# Swaps in an antibody Fv against a HicA family toxin

## The starting design

The starting design was an antibody Fv, a paired heavy and light variable domain, set against a type II toxin-antitoxin system HicA family toxin from Methanocalculus.

Target sequence: MKLSPVKAEKIIKILEETGFSCIRQKGSHIIMKHPDGRSIVIPDHQGEDLGRGIVRSIIRQAGLTREDFVNMLSK

Starting design: VH: QVQLKESGPGLVAPSQSLSITCTVSGLSLTYPIDNWVRQPPGKGLEWLGMIDEDDDEDYNSTLKSRLSISKDNSKSQIFLKMNSLQTIDDARYYCVRTSDSSTYLRYWGQGTLVTVSA VL: QAVVTQESALTTSPGETVTLTCRSSTGAVAPFNFANWVQEKPDHLFTGLIGATSNRVPGVPARFSGSLIGDKAALTITGAQTEDEAIYFCALLQNDLEVFGGGTKLTVL

This is the structural model for those sequences.
């Protein structure tokens, strides 16, 4: 399955569903933390999609398979 | 240990196509991402593109129209094709594989030298 | 076009701490740039050191560490050794492209 650009708000929602919480927004950066100690920083450029490379890296950082991510996007 | 070995033509005529094969041996990786990187003589590194475990590809935008990356998992091979070579494409070409757990540029081949010459 | 800038050369001595930096022309380096550090030794021997800013590749000596310092990615070698003399490249993910810096030649005297 090919990745598409995705809005930051959808990524944030998916990360929340996997147990991450937004703990801080610093300018155009959103900082999310998981109880297991993982931290993911997301660029939030109002209204712009995150590119495929960033999305791919975030998915791997979150421990999601491509299939999991695509299924979560469609909800 | 993961080992990568590039095999390419060495010498290519201007305006012709380059094909390089990267053969991977050693331990099987669960989620490999394979990159192609080049180093022109006396210069730094330039990322060309990648192919991930789901056969999704990304390319250097300045070179995208001339590049194609593919793989054959049954042969443990990754392929780079580049069209319309000119002397500015002289470089040592590397395949680079990430580890299972990250986006690290961990495993590097020794590279294959490609010279574009009339 | 995005440019990644590194010091062209640094000199250190065995046992000293040295820090190499990696700056982006597009803004402050952040975790979503997934900084990688790679070592080049003769003859064209490349080895990955650090990925995702601070994650040391297994088998890399603990004296190598990665971080963000100010607006830059940084590679710190704590207690440099003579075998650390090499060229060090950083790579940043910027707009779906991996962009390498020009490399820093580290001399250990």
């Amino acid at each position: 399955m090919k990745l598409s650009p995705v809005k930051a708000e959808k990524i944030i929602k998916i990360l929340e569903e996997t147990g991450f919480s937004c703990i801080r927004q610093k300018g155009s950066h959103i900082i999310m933390k998981h109880p297991d100690g993982r931290s993911i920083v997301i660029p939030d450029h109002q209204g712009e999609d995150l590119g495929r490379g960033i999305v791919r890296s975030i998915i791997r950082q979150a421990g999601l398979t491509r299939e999991d991510f695509v299924n979560m996007l469609s909800k | 240990q993961v080992q990568l070995k590039e095999s390419g033509p060495g010498l290519v005529a201007p305006s012709q196509s380059l094909s390089i094969t990267c053969t991977v041996s050693g331990l099987s990786l669960t989620y490999p991402i394979d990159n192609w990187v080049r180093q022109p003589p006396g210069k730094g590194l330039e990322w060309l593109g990648m192919i991930d475990e789901d056969d999704d590809e990304d390319y250097n935008s300045t070179l995208k129209s001339r590049l194609s990356i593919s793989k054959d998992n049954s042969k443990s091979q990754i392929f780079l094709k580049m069209n319309s070579l000119q002397t500015i494409d002289d470089a040592r070409y590397y395949c680079v594989r990430t580890s299972d757990s990250s986006t690290y540029l961990r495993y590097w081949g020794q590279g294959t030298l490609v010279t574009v010459s009339a | 076009q995005a440019v990644v800038t590194q010091e062209s050369a640094l000199t250190t001595s065995p046992g000293e701490t040295v820090t190499l930096t990696c700056r982006s022309s597009t803004g402050a380096v952040a975790p979503f740039n997934f900084a990688n550090w790679v070592q080049e030794k003769p003859d064209h021997l490349f080895t990955g050191l650090i990925g995702a800013t601070s994650n040391r590749v297994p088998g890399v000596p603990a004296r190598f560490s990665g971080s963000l310092i100010g607006d830059k990615a940084a590679l710190t070698i704590t207690g440099a050794q003579t075998e650390d003399e090499a060229i060090y490249f950083c790579a940043l993910l910027q707009n779906d492209l991996e962009v390498f810096g020009g490399g820093t030649k580290l001399t250990v005297l």

Residues are numbered sequentially along each chain, not by an antibody scheme. All structures and binding outcomes here came from computed models of the complex, not from experiments.

The heavy chain presented an acidic CDR-H2 loop to a basic face of the target. Heavy D52, E53, D54, D56 and D58 formed salt bridges among target K2, R52, R56, R60 and R66. The light chain made mostly nonpolar contacts, with F32 against the target's strands and F34 and L93 against a helix. Light D96 hydrogen-bonded to the backbone at that helix's start. This design served as the first lead.

## Heavy D52E, heavy D58Y and light F34M

These swaps were predicted to weaken affinity for the target. Heavy D52 had bridged target R56 and R66, heavy D58 had paired with target R52 and R56, and light F34 had rested against target S57 and Q61. The design lengthened one acid, removed another and gave up a ring. It could not be placed reliably, so its new contacts were unknown.

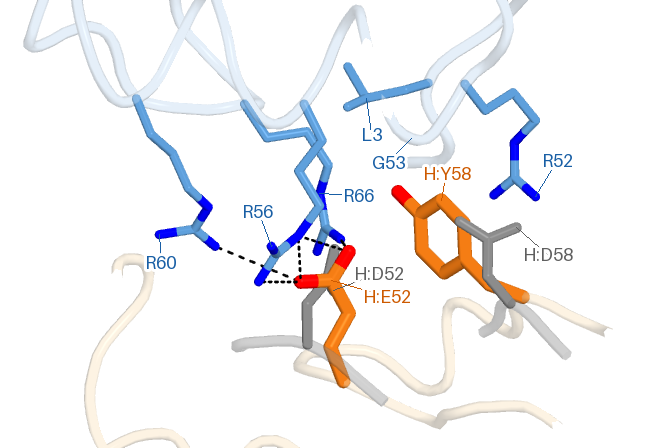
Heavy D52E and D58Y near target R52, R56 and R66, with old side chains gray, new ones orange and target residues blue. In every panel, a dashed line is a polar contact in that particular model; the discussion ignores those that don't recur across predictions.

## Light F32T

Against the current lead, the predicted outcome of light F32T was a large loss. This CDR-L1 phenylalanine had lain across target H29, V41, I42 and P43, and with threonine no dependable pose emerged. A small, polar side chain probably could not cover that mostly nonpolar strand surface.

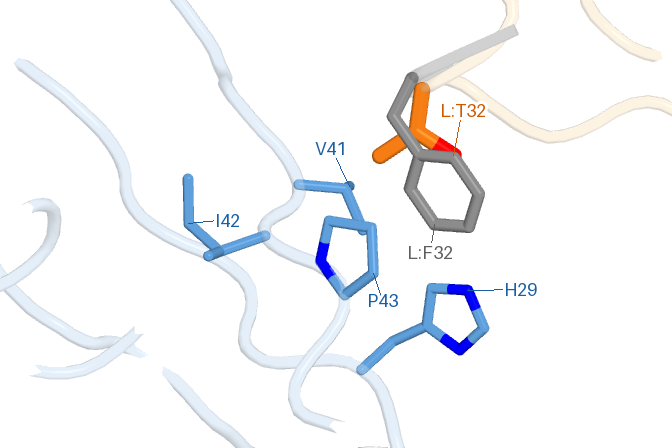
Light F32T beside target H29, V41, I42 and P43.

## Heavy D56Y, light P31L and light D96Q

This combination was likely, by the model, to be very detrimental to binding. Heavy D56 had paired with target K2, R52, R56 and R66 and hydrogen-bonded to the backbone of target L3. Light P31 had touched target V41, while light D96 had held the backbone of target R52 and G53. The new pose was uncertain, but removing two acids from a basic interface was a plausible cause.

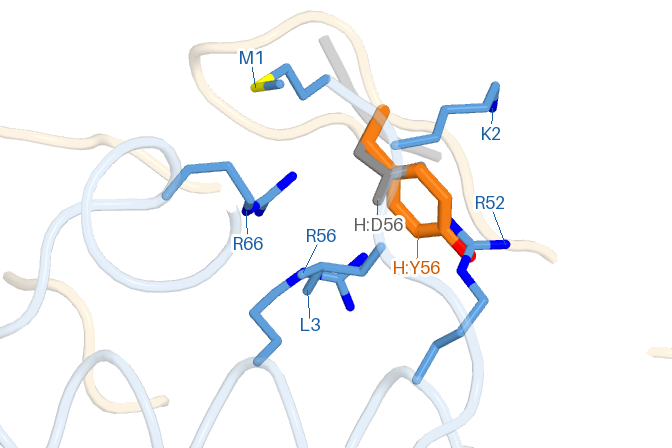
Heavy D56Y, overlaid on the earlier pose, near target K2, L3, R52, R56 and R66.

## Heavy I33M, E53M and D54K

This design was computed to be unfavorable for binding. Heavy I33 had leaned on target R60, heavy E53 had formed a salt bridge with it, and heavy D54 had paired with target R66. Methionine cannot replace an ion pair, and lysine might repel arginine. With three swaps and no trustworthy pose, neither explanation could be singled out.

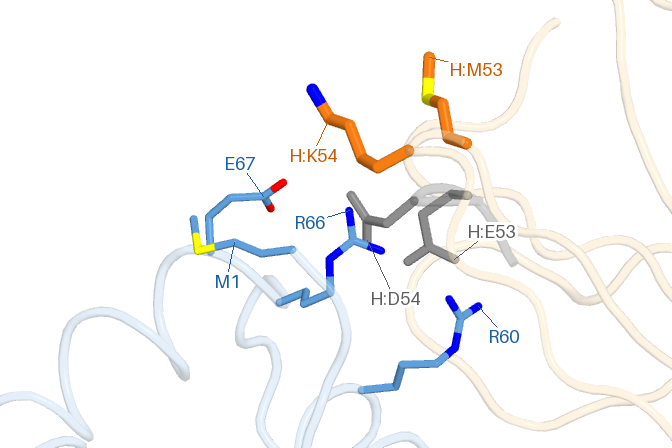
Heavy D54K and E53M near target R60 and R66.

## Heavy D100Y, light F32H and light L93N

The predicted effect of these swaps was strongly negative. Heavy D100, in CDR-H3, had only grazed target R60. Light F32 had covered the target's strand patch, and light L93, in CDR-L3, had nestled against target G53 and I54. No pose was convincing. Histidine and asparagine made both light-chain positions more polar, which may have suited those surfaces poorly.

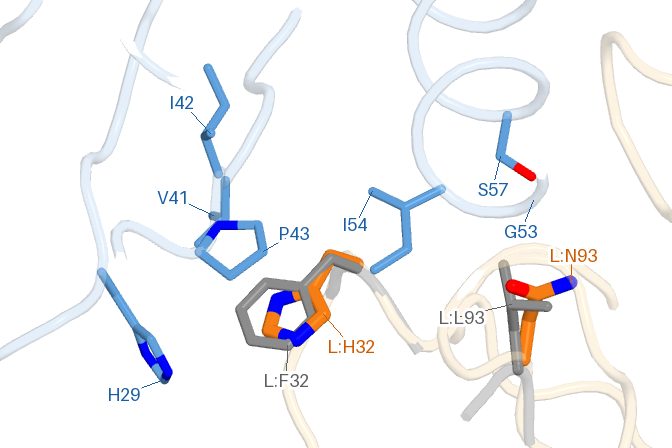
Light F32H and L93N, overlaid on the earlier pose, near target H29, V41, P43, G53 and I54.

## Heavy D56Y, light F32L and light L93Q

The model suggested that this design left affinity far lower than before, and gave no reliable placement. Tyrosine removed the charge that heavy D56 had offered to target K2 and the nearby arginines. Leucine kept light position 32 hydrophobic but lacked the flat ring, and glutamine brought an amide to the site beside target I54. Any of these could have contributed.

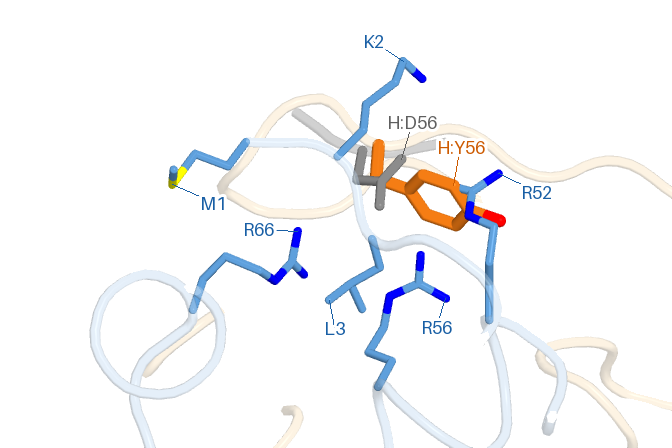
Heavy D56Y, overlaid on the earlier pose, with target K2, R52, R56 and R66.

## Heavy D58E, light F32I and light F34V

These swaps were expected to weaken affinity sharply. Heavy D58E preserved the charge that had faced target R52 and R56. The light swaps replaced both CDR-L1 phenylalanines with smaller, branched side chains, which might have left gaps over the target's strands and helix. The pose was too uncertain to confirm this.

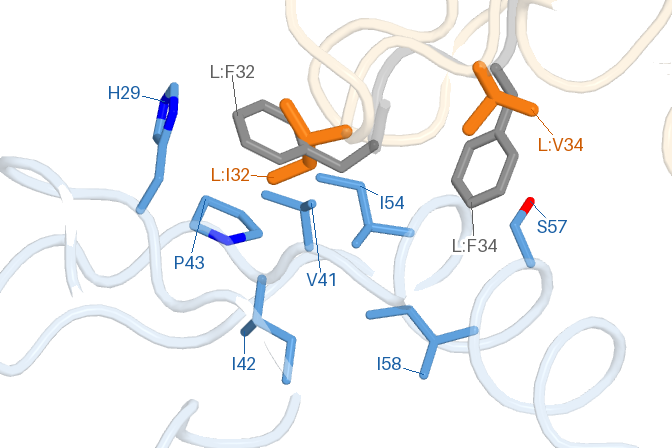
Light F32I and F34V, overlaid on the earlier pose, near target H29, V41, P43 and S57.

## Heavy D52N

Compared with the current lead, heavy D52N was a predicted loss. Asparagine is nearly the size of aspartate but is neutral, so it could not retain the salt bridges to target R56 and R66. Although no firm pose was obtained, this single swap suggested that the charge mattered. The earlier glutamate had kept the charge, but its extra length or its companion swaps could explain that loss.

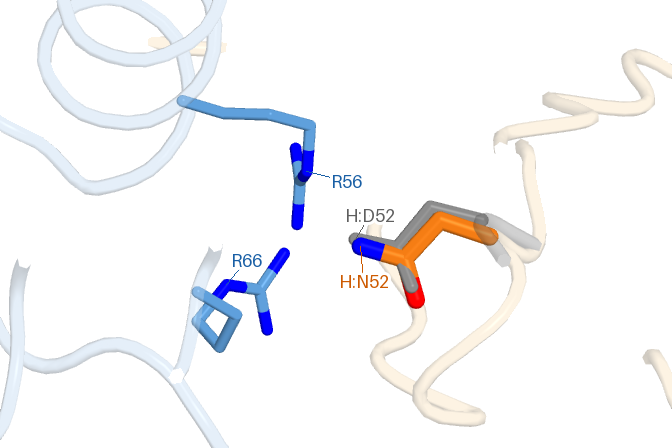
Heavy D52N, overlaid on the earlier pose, with target R56 and R66.

## Heavy E53D, heavy D56Y and light D96N

The model rated this trio as likely detrimental to binding. Heavy E53D shortened the acid that had reached target R60. Heavy D56Y and light D96N removed charges from the basic cluster and the helix start, respectively. The new contacts were unresolved. Every design containing heavy D56Y had fared poorly, but that swap was never tested alone.

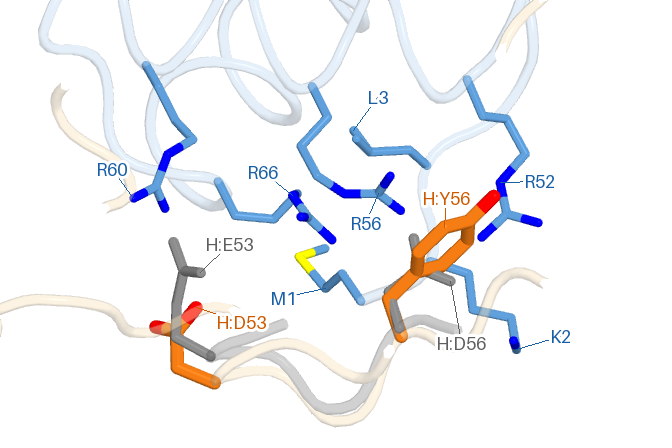
Heavy D56Y and E53D, overlaid on the earlier pose, near target K2, R52, R56, R60 and R66.

## Light D96Q

On its own, light D96Q was predicted to be unfavorable for binding. The aspartate had sat against target G51 and R52, hydrogen-bonding to the backbone of target R52 and G53. The glutamine design had no dependable pose. Exposed backbone NH groups at the start of a helix suit a short, negatively charged acceptor, which probably made a longer, neutral amide a poor substitute.

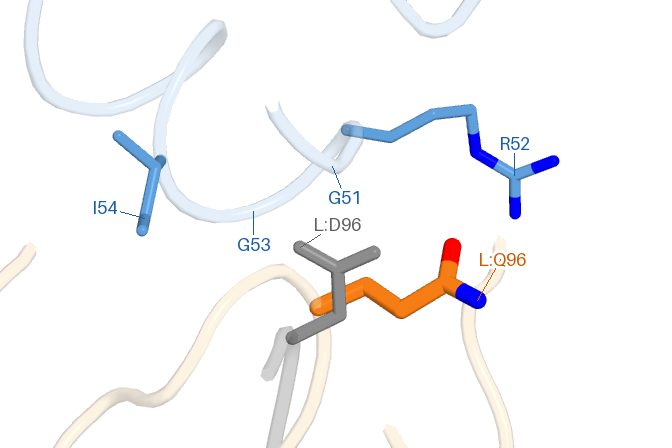
Light D96Q beside target G51, R52, G53 and I54.

## Light F34Y

The computed effect of light F34Y on binding was positive. Tyrosine kept the phenylalanine's contacts with target S57 and Q61 and added a hydrogen bond to Q61. These helix residues are polar, so a hydroxyl on the existing ring plausibly found a partner without sacrificing packing. The methionine and valine in earlier combinations had offered neither ring nor hydroxyl. This design became the current lead.

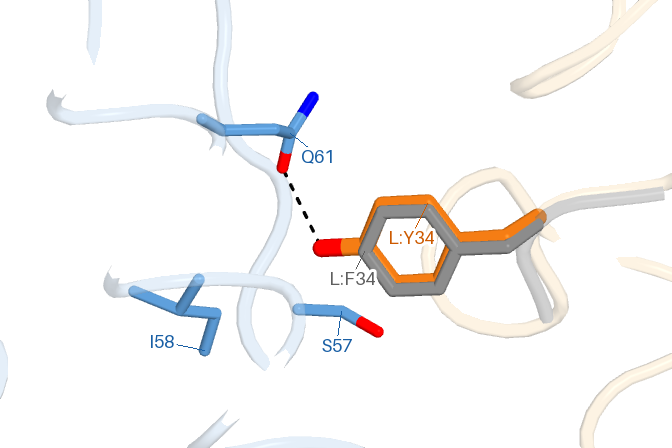
Light F34Y beside target S57, I58 and Q61.

## Heavy Y31M, D54Y and D58E

The model suggested that these swaps left affinity higher than before. Heavy M31 kept the hydrogen bond to target R60, made through its own backbone. Heavy E58 retained the salt bridges to target R52 and R56. Heavy Y54 gave up the salt bridge to target R66 but stayed against it, gaining hydrogen bonds to its backbone and to target E67.

Those new bonds were a possible source of the gain, though no swap was isolated. Heavy D58E had also appeared in a losing design, so a group's result did not settle the value of each member. All three swaps joined light F34Y in the current lead.

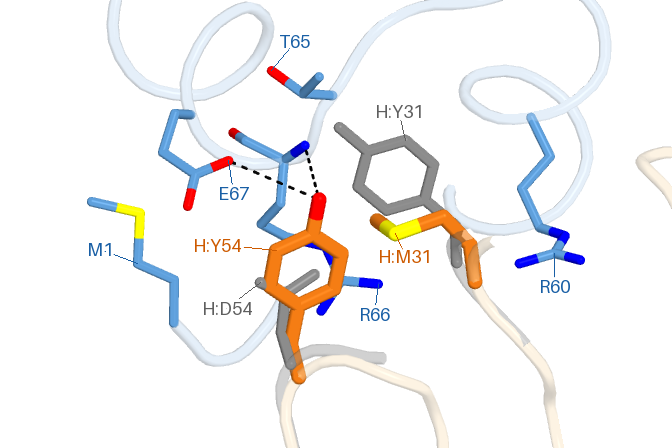
Heavy D54Y and Y31M near target R60, R66 and E67.

## Heavy D52L

Heavy D52L was predicted to weaken affinity greatly. The salt bridges to target R56 and R66 disappeared, and the Fv adopted a different pose in which the leucine touched target S57. Together with the asparagine result, this suggested that the aspartate helped fix the antibody's position on the arginines.

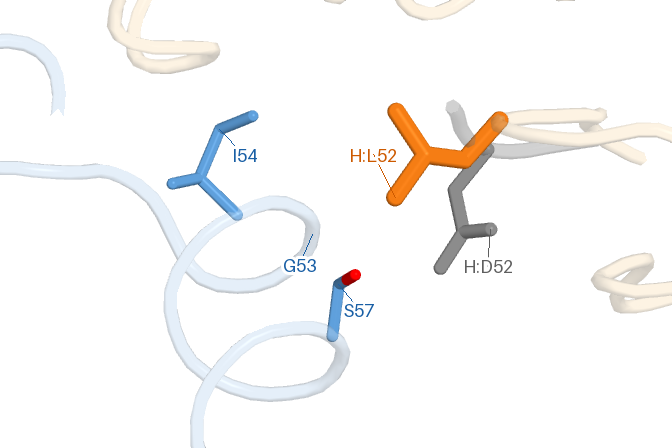
Heavy D52L near target G53, I54 and S57, with the old binder overlaid on the new pose.

## Heavy T98N

Against the current lead, the predicted outcome of heavy T98N was a wash. Both threonine and asparagine at this CDR-H3 position only brushed target R60. Exchanging small polar side chains at the fringe apparently mattered little, and the lead kept threonine.

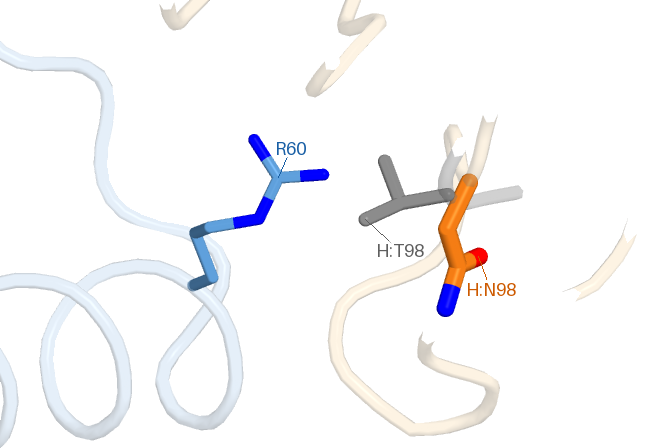
Heavy T98N near target R60.

## Heavy E58Q, heavy Y104N and light F32M

In the model, this design was likely to be highly detrimental to binding. Heavy Q58 still touched target R52 and hydrogen-bonded to target R56, but the salt bridges were gone. Heavy N104 lost the hydrogen bond that tyrosine had made to target S57 in the lead. Light M32 kept target H29, V41 and P43 but lost I42 and I54, which phenylalanine had reached in the lead. Heavy D52 gained packing against target R56, apparently too little to offset these combined losses.

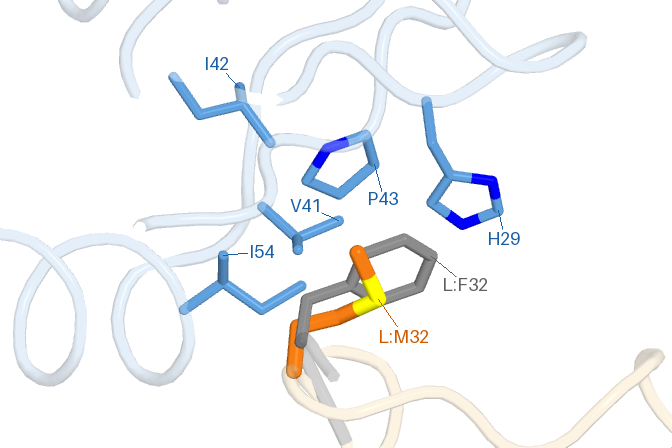
Light F32M beside target H29, V41, I42, P43 and I54.

## Heavy D100G, heavy T103D and light Q94I

This design was computed to be favorable for binding. Heavy T103 had made no lasting contact, whereas D103 lay against target R60 and formed a salt bridge with it. Heavy G100 only skimmed R60, losing the backbone hydrogen bond that D100 had made in the lead. Light position 94 had no persistent contact before or after.

Elsewhere, heavy D52 gained packing against target R56 and light D96 against target G53, while heavy E58 lost its salt bridge to target R56. Moving an acid within CDR-H3 to where it could pair with R60 plausibly helped, but the swaps were tested only together. All three were kept.

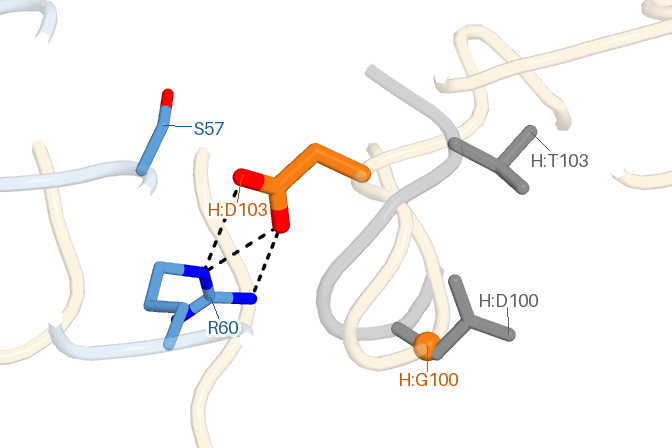
Heavy T103D and D100G near target S57 and R60.

## The final design and the target's preferences

The best design carried heavy Y31M, D54Y, D58E, D100G and T103D with light F34Y and Q94I. It was predicted to bind far better than the start, and its modelled interface was confident.

Final design: VH: QVQLKESGPGLVAPSQSLSITCTVSGLSLTMPIDNWVRQPPGKGLEWLGMIDEYDDEEYNSTLKSRLSISKDNSKSQIFLKMNSLQTIDDARYYCVRTSGSSDYLRYWGQGTLVTVSA VL: QAVVTQESALTTSPGETVTLTCRSSTGAVAPFNYANWVQEKPDHLFTGLIGATSNRVPGVPARFSGSLIGDKAALTITGAQTEDEAIYFCALLINDLEVFGGGTKLTVL

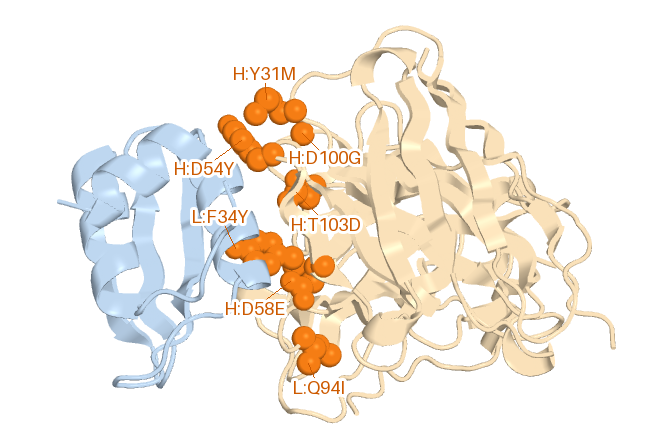
The whole final complex, with the target pale blue, the binder pale orange and side chains that differ from the start as orange spheres.

The predictions favored acids facing the target's arginines. Aspartate at heavy 52, paired with target R56 and R66, had the clearest support. Heavy D56 and E58 served the same cluster, and heavy E53 and D103 engaged target R60, although their evidence came from combined swaps. Not every acid was needed, since heavy 54 accommodated tyrosine beside target R66.

On the light chain, the predictions favored phenylalanine at 32 over the strand patch, tyrosine at 34 to hydrogen-bond with target Q61, and aspartate at 96 against the helix start. Leucine at light 93, beside target G53 and I54, was worth keeping, though its polar replacements were never tested alone. Above all, the models argued against neutralizing heavy D52 or light D96, or trading the ring of light F32 for a small polar side chain.